Mutating a nanobody against a DUF559 domain protein

The starting design is a 116-residue nanobody (VHH) that sits with CDR2 and CDR3 against a DUF559 domain-containing protein from Sphingomonadales. All structures and binding outcomes here are computed, and none has been checked by experiment.

Target: MRRDMPEPERRLWQELRGSRLGGFKFRRQVVIGNRIVDFFCPAKGLVIEVDGDTHDPEEDTKRDMAMFRDHAFTTLRFTNHQVIRNLDGVLEKLKSVLDETADRWPSGSNHHPQTPSSEEEGAF

Starting design: QLQLVESGGGLVQAGGSMRLSCAASGTISNYAMGWHRQAPGKQRELVAKIGNILKYYDDSVKGRFTISRDNTKNTVYLQMNSLKVEDTAVYYCAAEKGYFSGPDYWGQGTQVTVSS

Here is the predicted structure of the unmutated complex.
């Protein structure tokens, strides 16, 4: 049984799905190692997490470093408040990071890892 | 197809410093670059990794080693300070796009020997 997406994640996903942000493809609820991450851009190796108020910053730092250590993926975090109250600012920052991050695939390639569309549920 | 060539290894006294270089045959900006080492009788281990933003260091080298990269020269460096005999190993440069498999390309290695 799938869990419903929290409101902040739902709002962000609606802007990311279908390659709406700059043409970059995202997947949601992606299993990487023993974790499920909120969103992932395969072309950039970029993990996006939307943090609730109960997250421990020290534990988040450890998780993000492990993601980089083990998979060479970079994590970008936004708070629930940022997503709900300033979605345009979140998208602007995310777009800036995506534009500055080198592609993991050859220039001009449309090849991403075979992944389902924006409706992928991830491993619940 | 990326080729990696390490240089800068050799013999050094404990407490000394050494800088390793890794020259790549092509563009490295889309790789995470790393240094691994293998001591005699031990498994190869990750020492440091550098992306475009993040750096990772193994706990045994934090504060002593610094990884850096120059994407315009397609070169990666490992500055090793306060060297210990336990740092003796063959050091390998590695290039990685990630996504479950670890490094995609390896250099042939350079010997670092730290004498007491």
């Amino acid at each position: 049984m799938r869990r419903d997406m929290p409101e902040p994640e739902r709002r962000l996903w609606q802007e990311l799905r279908g390659s709406r942000l700059g043409g970059f493809k995202f997947r949601r609820q992606v299993v990487i190692g023993n974790r499920i991450v909120d969103f992932f851009c395969p072309a950039k190796g970029l993990v996006i997490e939307v943090d609730g108020d109960t997250h421990d910053p020290e534990e988040d730092t450890k998780r993000d470093m492990a993601m980089f250590r083990d998979h060479a993926f970079t994590t970008l975090r936004f708070t629930n408040h940022q997503v709900i109250r300033n979605l345009d600012g979140v998208l602007e920052k995310l777009k800036s990071v995506l534009d500055e991050t080198a592609d993991r695939w050859p220039s001009g390639s449309n090849h991403h890892p075979q992944t389902p569309s924006s409706e992928e549920e991830g491993a619940f | 197809q990326l080729q990696l060539v390490e240089s800068g290894g050799g013999l050094v006294q404990a407490g000394g410093s050494m800088r390793l270089s890794c020259a790549a045959s092509g563009t490295i900006s889309n790789y995470a670059m790393g240094w691994h080492r293998q001591a005699p009788g031990k498994q190869r281990e990750l020492v440091a990794k550098i992306g475009n933003i993040l750096k990772y260091y193994d706990d045994s080298v934090k504060g002593r080693f610094t990884i850096s990269r120059d994407n315009t020269k397609n070169t990666v460096y490992l500055q090793m300070n306060s060297l210990k005999v336990e740092d003796t190993a063959v050091y390998y440069c590695a290039a990685e796009k990630g996504y479950f498999s670890g490094p995609d390309y390896w250099g042939q290695g350079t010997q670092v020997t730290v004498s007491s």

Numbering is sequential along each chain, with no antibody scheme. In CDR2, K49, L54 and Y56 gather around the target's helical F68, and K49 also hydrogen-bonds to the backbone of target R69. In CDR3, E96 rests on target A72, K97 hydrogen-bonds to target R104, and Y99 and F100 meet mostly nonpolar side chains. Each mutant is made from the best design so far, the incumbent, and is carried forward only if it beats that design.

1. S29->I + G98->A + D104->E. Binder S29 grazes target A102, G98 brushes target H71, A72 and R104, and binder D104 has no steady partner. With these mutations, predicted association seems to deteriorate. No reliable pose emerges; crowding at 98 is one possible cause.

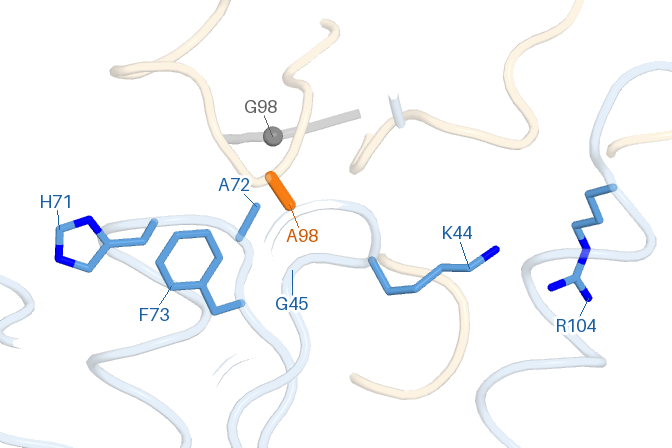
G98->A, with the old side chain gray, the new one orange and target residues, including H71, A72 and R104, blue. The close-ups each come from a single predicted structure, whose polar contacts are dashed; the description keeps to bonds found in a majority of the models.

2. A32->I + G51->L + F100->H. Binder A32 and G51 lightly touch target A72 and F68 respectively, while F100 lies against target I32 and H71. Bottom line on this trio: much poorer predicted binding. Two small residues grow and a ring turns polar, but without a dependable pose the blame cannot be divided.

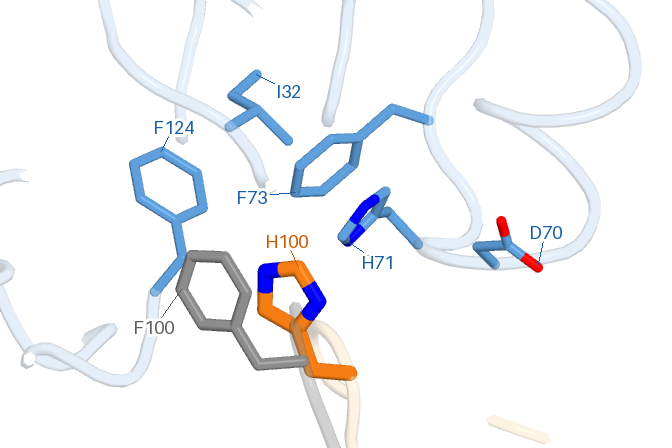
F100->H with target I32, D70, H71 and F73.

3. I50->L + L54->V + E96->N. Binder I50 skims target F68, L54 sits on target F68 and T74, and E96 meets target A72. Computed against the incumbent, the outcome is strongly negative for binding. The binder's placement becomes uncertain, perhaps because the shorter side chains at 54 and 96 cannot reach their partners.

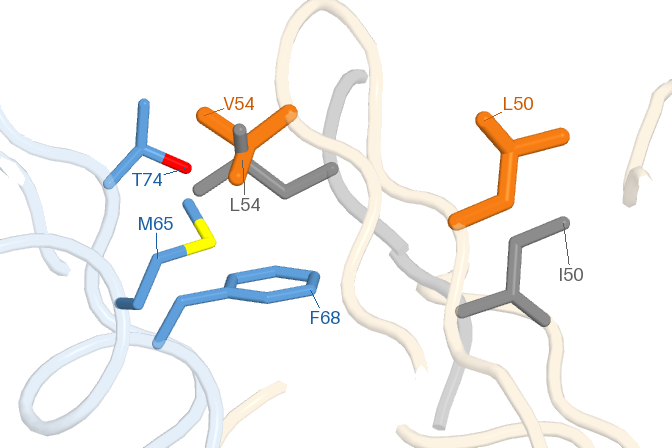
L54->V + I50->L with target M65, F68 and T74.

4. S29->D + N30->Y + Y56->D. Binder S29 and N30 graze the target loop around A102, and Y56 covers target M65, F68 and R69. Honestly, this mutant looks like a big step backward in the prediction. There is no trustworthy pose, though replacing a broad ring with a small charged group plausibly costs packing on the helix.

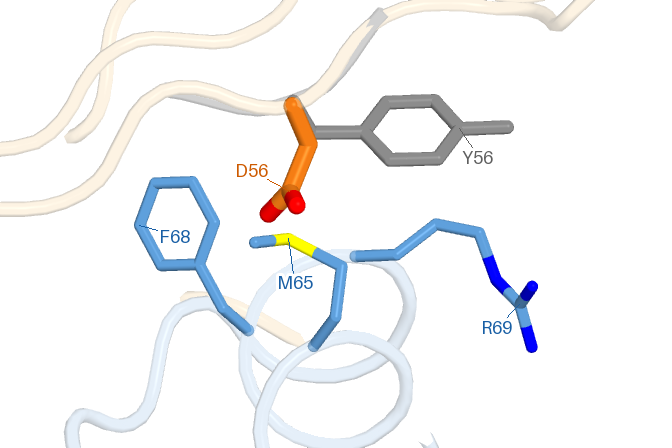
Y56->D laid onto the earlier design's pose, with target M65, F68 and R69.

5. K97->D. Binder K97 hydrogen-bonds through its backbone to target R104. Within the binder, this change decreases predicted affinity for the target. The new contacts are unresolved. Aspartate has the same backbone, so the loss presumably comes from shortening the side chain or reversing its charge.

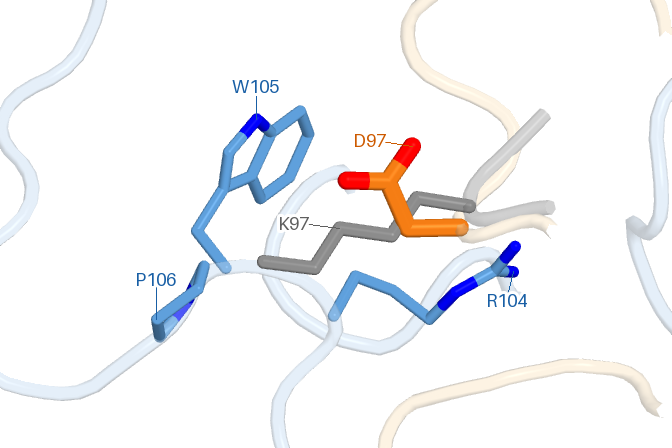
K97->D with target R104, W105 and P106.

6. S29->N + A32->R + L54->Q. Binder S29 and A32 just reach target A102 and A72 respectively, and L54 leans on target F68 and T74. With these mutations, modelled association seems to deteriorate sharply. No convincing pose results. Either a polar amide beside target F68 or a bulky arginine could be responsible.

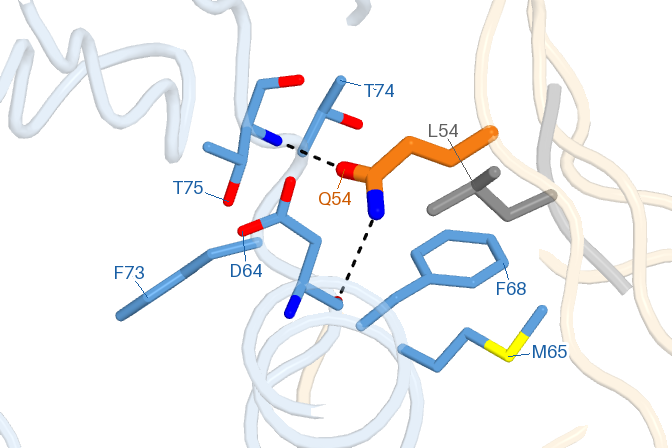
L54->Q with target M65, F68, F73 and T74.

7. N52->T + L54->F + G98->S. Binder N52 grazes target A102, L54 contacts target F68 and T74, and G98 skirts target H71, A72 and R104. Bottom line on this set: far poorer computed binding. The geometry is uncertain, but positions 54 and 98 may lack room for the added atoms.

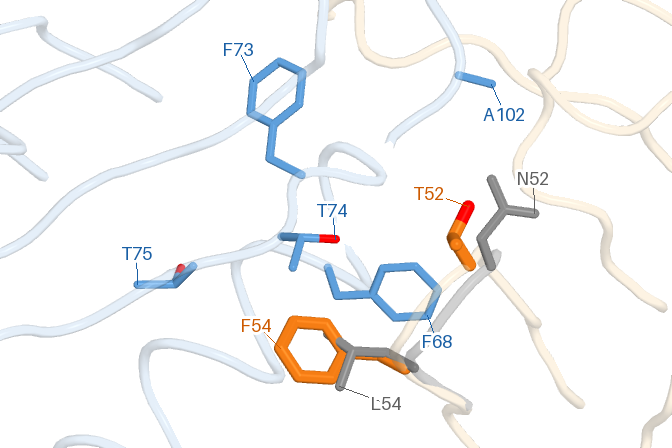
L54->F + N52->T overlaid on the earlier design's pose, with target F68, T74 and A102.

8. G51->S + G98->V + F100->I. Binder G51 brushes target F68, G98 brushes target H71, A72 and R104, and F100 rests on target I32 and H71. Computed against the incumbent, the outcome is negative for binding. The mutant cannot be placed reliably; losing two glycines may restrict the shapes its loops can adopt.

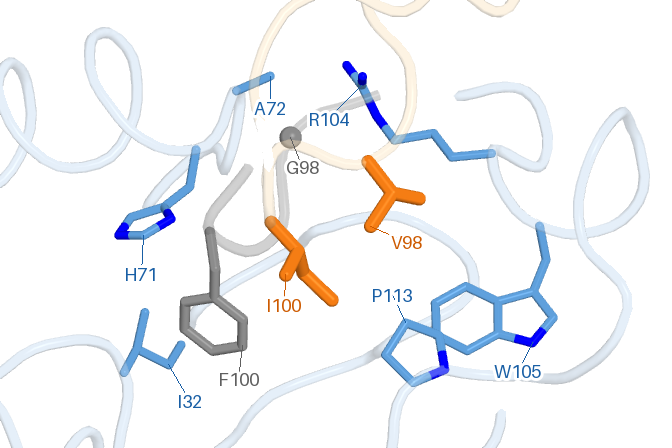
F100->I + G98->V with target I32, H71, A72 and R104.

9. I50->F + Y56->H + Y99->F. Binder I50 skims target F68, Y56 spans target M65, F68 and R69, and Y99 nestles against target F40, F73 and P113. Honestly, the modelled mutant looks like a long step backward. No clear pose explains it, although the smaller ring at 56 and the missing hydroxyl at 99 are both suspects.

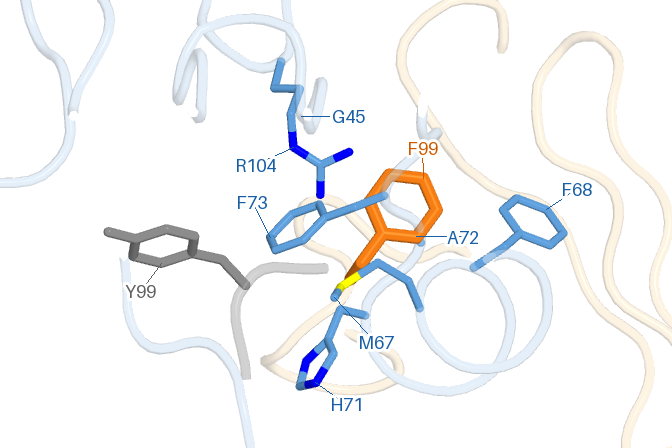
Y99->F laid onto the earlier design's pose, with target G45, F73 and R104.

10. K49->E + K97->D + G98->N. Binder K49 engages target F68 and R69, K97 bonds to target R104, and G98 grazes target H71, A72 and R104. Within the binder, these changes greatly decrease expected affinity. Two charge reversals are a plausible cause, but there is no firm pose to check. The starting design is still the incumbent.

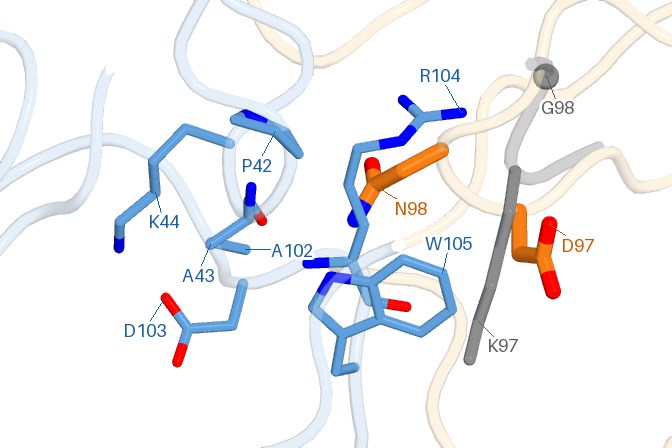
K97->D + G98->N overlaid on the earlier design's pose, with target D103, R104 and W105.

11. I53->L + K55->T + F100->K. Binder I53 has no steady contact, K55 lightly touches target M65 and F68, and F100 lies on target I32 and H71. With these mutations, predicted association seems to improve greatly, and all three enter the incumbent. L53 now rests on target T74, T55 keeps the same light contacts, and K100 has no stable partner. Binder Y99 also leaves target P113. The leucine's packing may help, as may having a solvent-friendly lysine at 100, but no single mutation can take the credit.

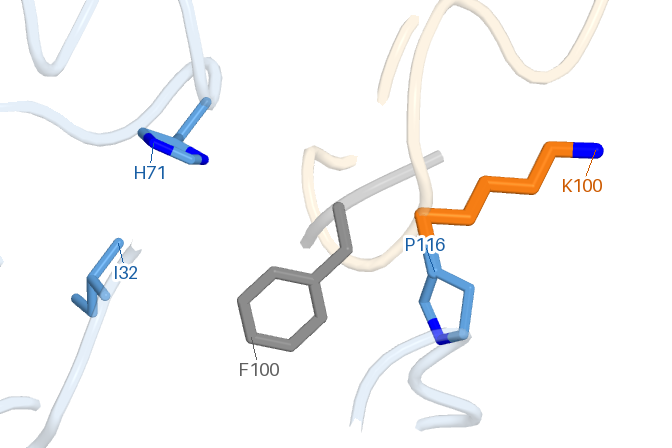
F100->K with target I32, H71 and P116.

12. N52->Y. In the new incumbent, N52 hydrogen-bonds to target T101. Bottom line on N52->Y: predicted binding is essentially unaffected, so asparagine stays. The tyrosine lies against target E100 and hydrogen-bonds to it, while binder L54 loses target T74. The gains and losses probably cancel.

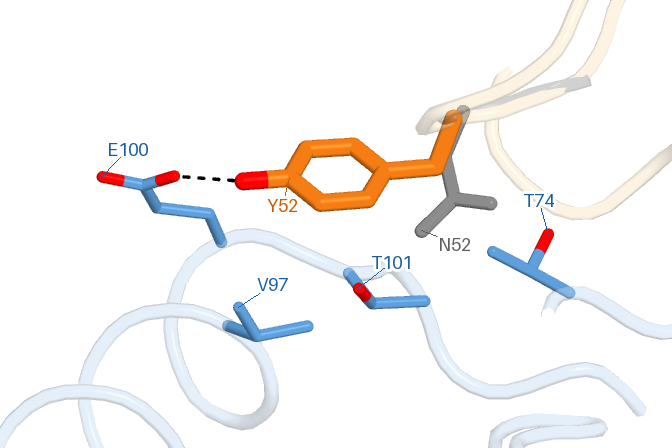
N52->Y with target T74, E100 and T101.

13. S29->Q + Y99->A + K100->G. Binder S29 grazes target A102, and K100 has no regular partner. Y99 now sits among target F40, F73, R104 and W105 and hydrogen-bonds to the backbone of target P42. Computed against the incumbent, the outcome is negative for binding. Q29 makes no lasting contact, A99 only brushes target H71 and R104, and G100 skims target D70 and H71. Binder K97 also loses its bond to the backbone of target R104. Removing the tyrosine is the likeliest cause, though it is not tested alone.

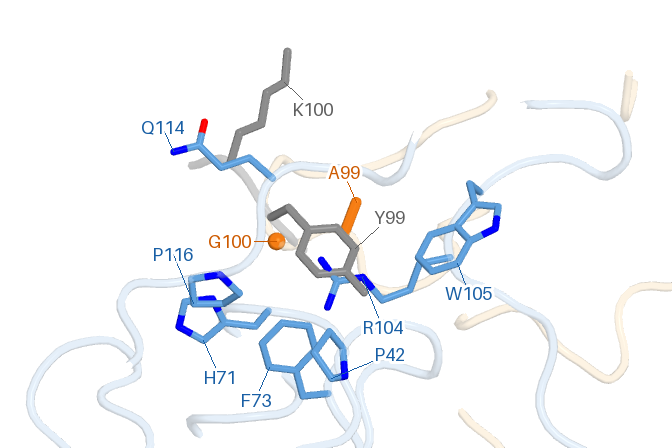
Y99->A + K100->G with target P42, H71, F73, R104 and W105.

14. N30->R + I50->P + Y99->R. Binder N30 skirts target A102, D103 and R104, I50 skims target F68, and Y99 occupies its largely aromatic site. Honestly, this mutant looks like a major step backward in the calculation. No credible pose remains. An arginine at 99 could repel target R104, and proline could distort CDR2.

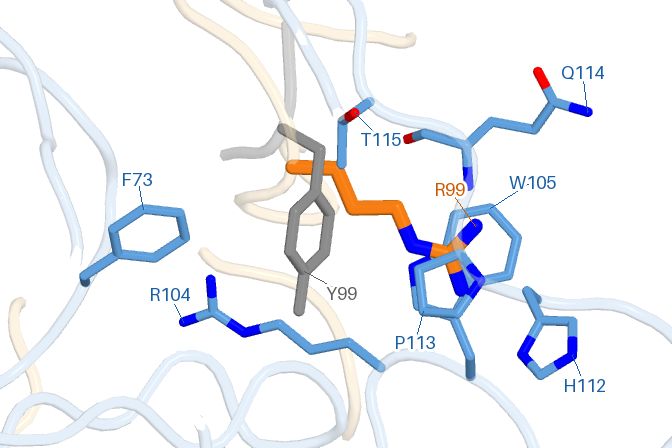
Y99->R laid onto the earlier design's pose, with target F73, R104 and W105.

15. G98->A. Binder G98 makes only glancing contact with target H71, A72, F73 and R104. Within the binder, this change sharply decreases predicted affinity. The alanine presses on target A72, F73 and R104, but its neighbours pay: K97 and Y99 lose their bonds to the backbones of target R104 and P42 respectively, and Y99 leaves target W105. One methyl group apparently shifts the loop out of position.

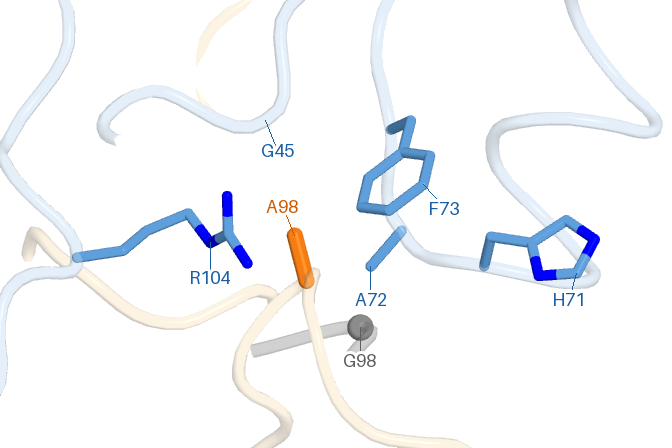
G98->A with target H71, A72, F73 and R104.

16. N30->Y. Binder N30 lightly touches target A102, D103 and R104. With this mutation, computed association seems to deteriorate. Y30 settles on target R104, and binder Y99 regains target P113, so the contacts do not explain the decline.

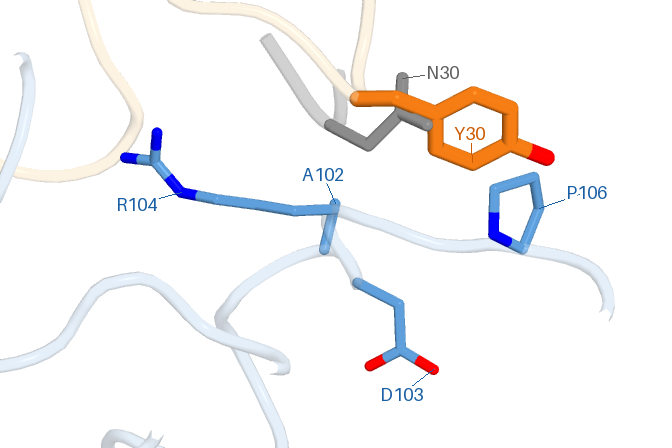
N30->Y with target A102, D103, R104 and P106.

17. G51->L. Binder G51 only just reaches target F68. Bottom line on G51->L: improved predicted binding, and the mutation is kept. L51 packs against target F68 and binder K97 gains packing on target R104, although binder L53 and L54 both let go of target T74. Leucine probably covers the phenyl ring as glycine cannot. The same mutation is in mutant 2, so that loss likely reflects its companion mutations or the earlier background.

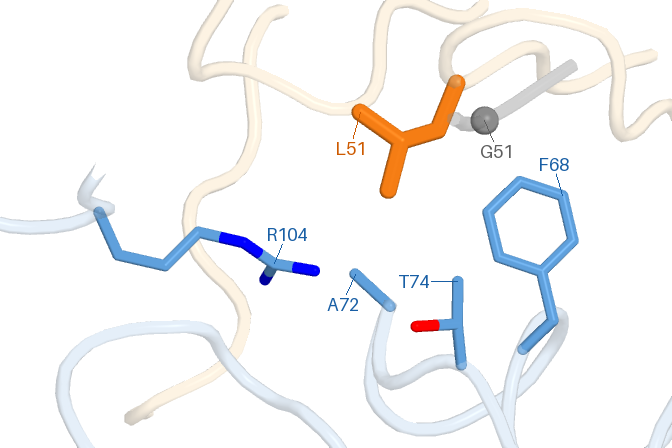
G51->L with target F68, A72, T74 and R104.

The best design overall is mutant 17, carrying G51->L + I53->L + K55->T + F100->K. It is predicted to bind far better than the start, with moderate confidence in the modelled interface.

Final design: QLQLVESGGGLVQAGGSMRLSCAASGTISNYAMGWHRQAPGKQRELVAKILNLLTYYDDSVKGRFTISRDNTKNTVYLQMNSLKVEDTAVYYCAAEKGYKSGPDYWGQGTQVTVSS

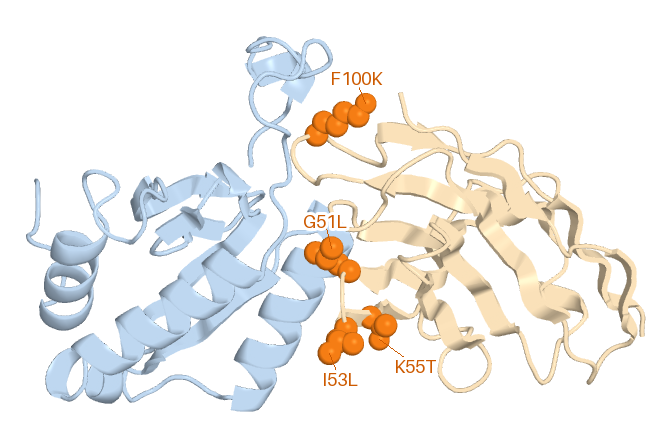
The final complex, with the target pale blue, the binder pale orange and side chains that differ from the start as orange spheres.

So what does this target want? The predictions favor a grip on two patches. On the target helix, they favor nonpolar cover for F68 from binder L51 and L54, with the ring of binder Y56 also spanning target M65 and R69. Binder K49 adds a long side chain that lies on target F68 and hydrogen-bonds to the helix backbone.

At the second patch they favor the CDR3 run of E96, K97, G98 and Y99. E96 rests on target A72, K97 bonds to target R104 and lies along it and W105, and glycine appears to let the loop seat. Y99 supplies a ring for target F40, P42, F73, R104, W105 and F124, plus hydrogen bonds to the backbone of target P42 and G45. Binder position 100 need not be aromatic, at least alongside L53 and T55.

The predictions disfavor aspartate at binder 97, even an alanine at 98, and tyrosine at 30. Replacing K49, L54, Y56, E96 or Y99 also looks risky, though those changes appear only in combinations. Extra contact is no gain in itself, least of all when it costs the CDR3 hydrogen bonds to the target backbone.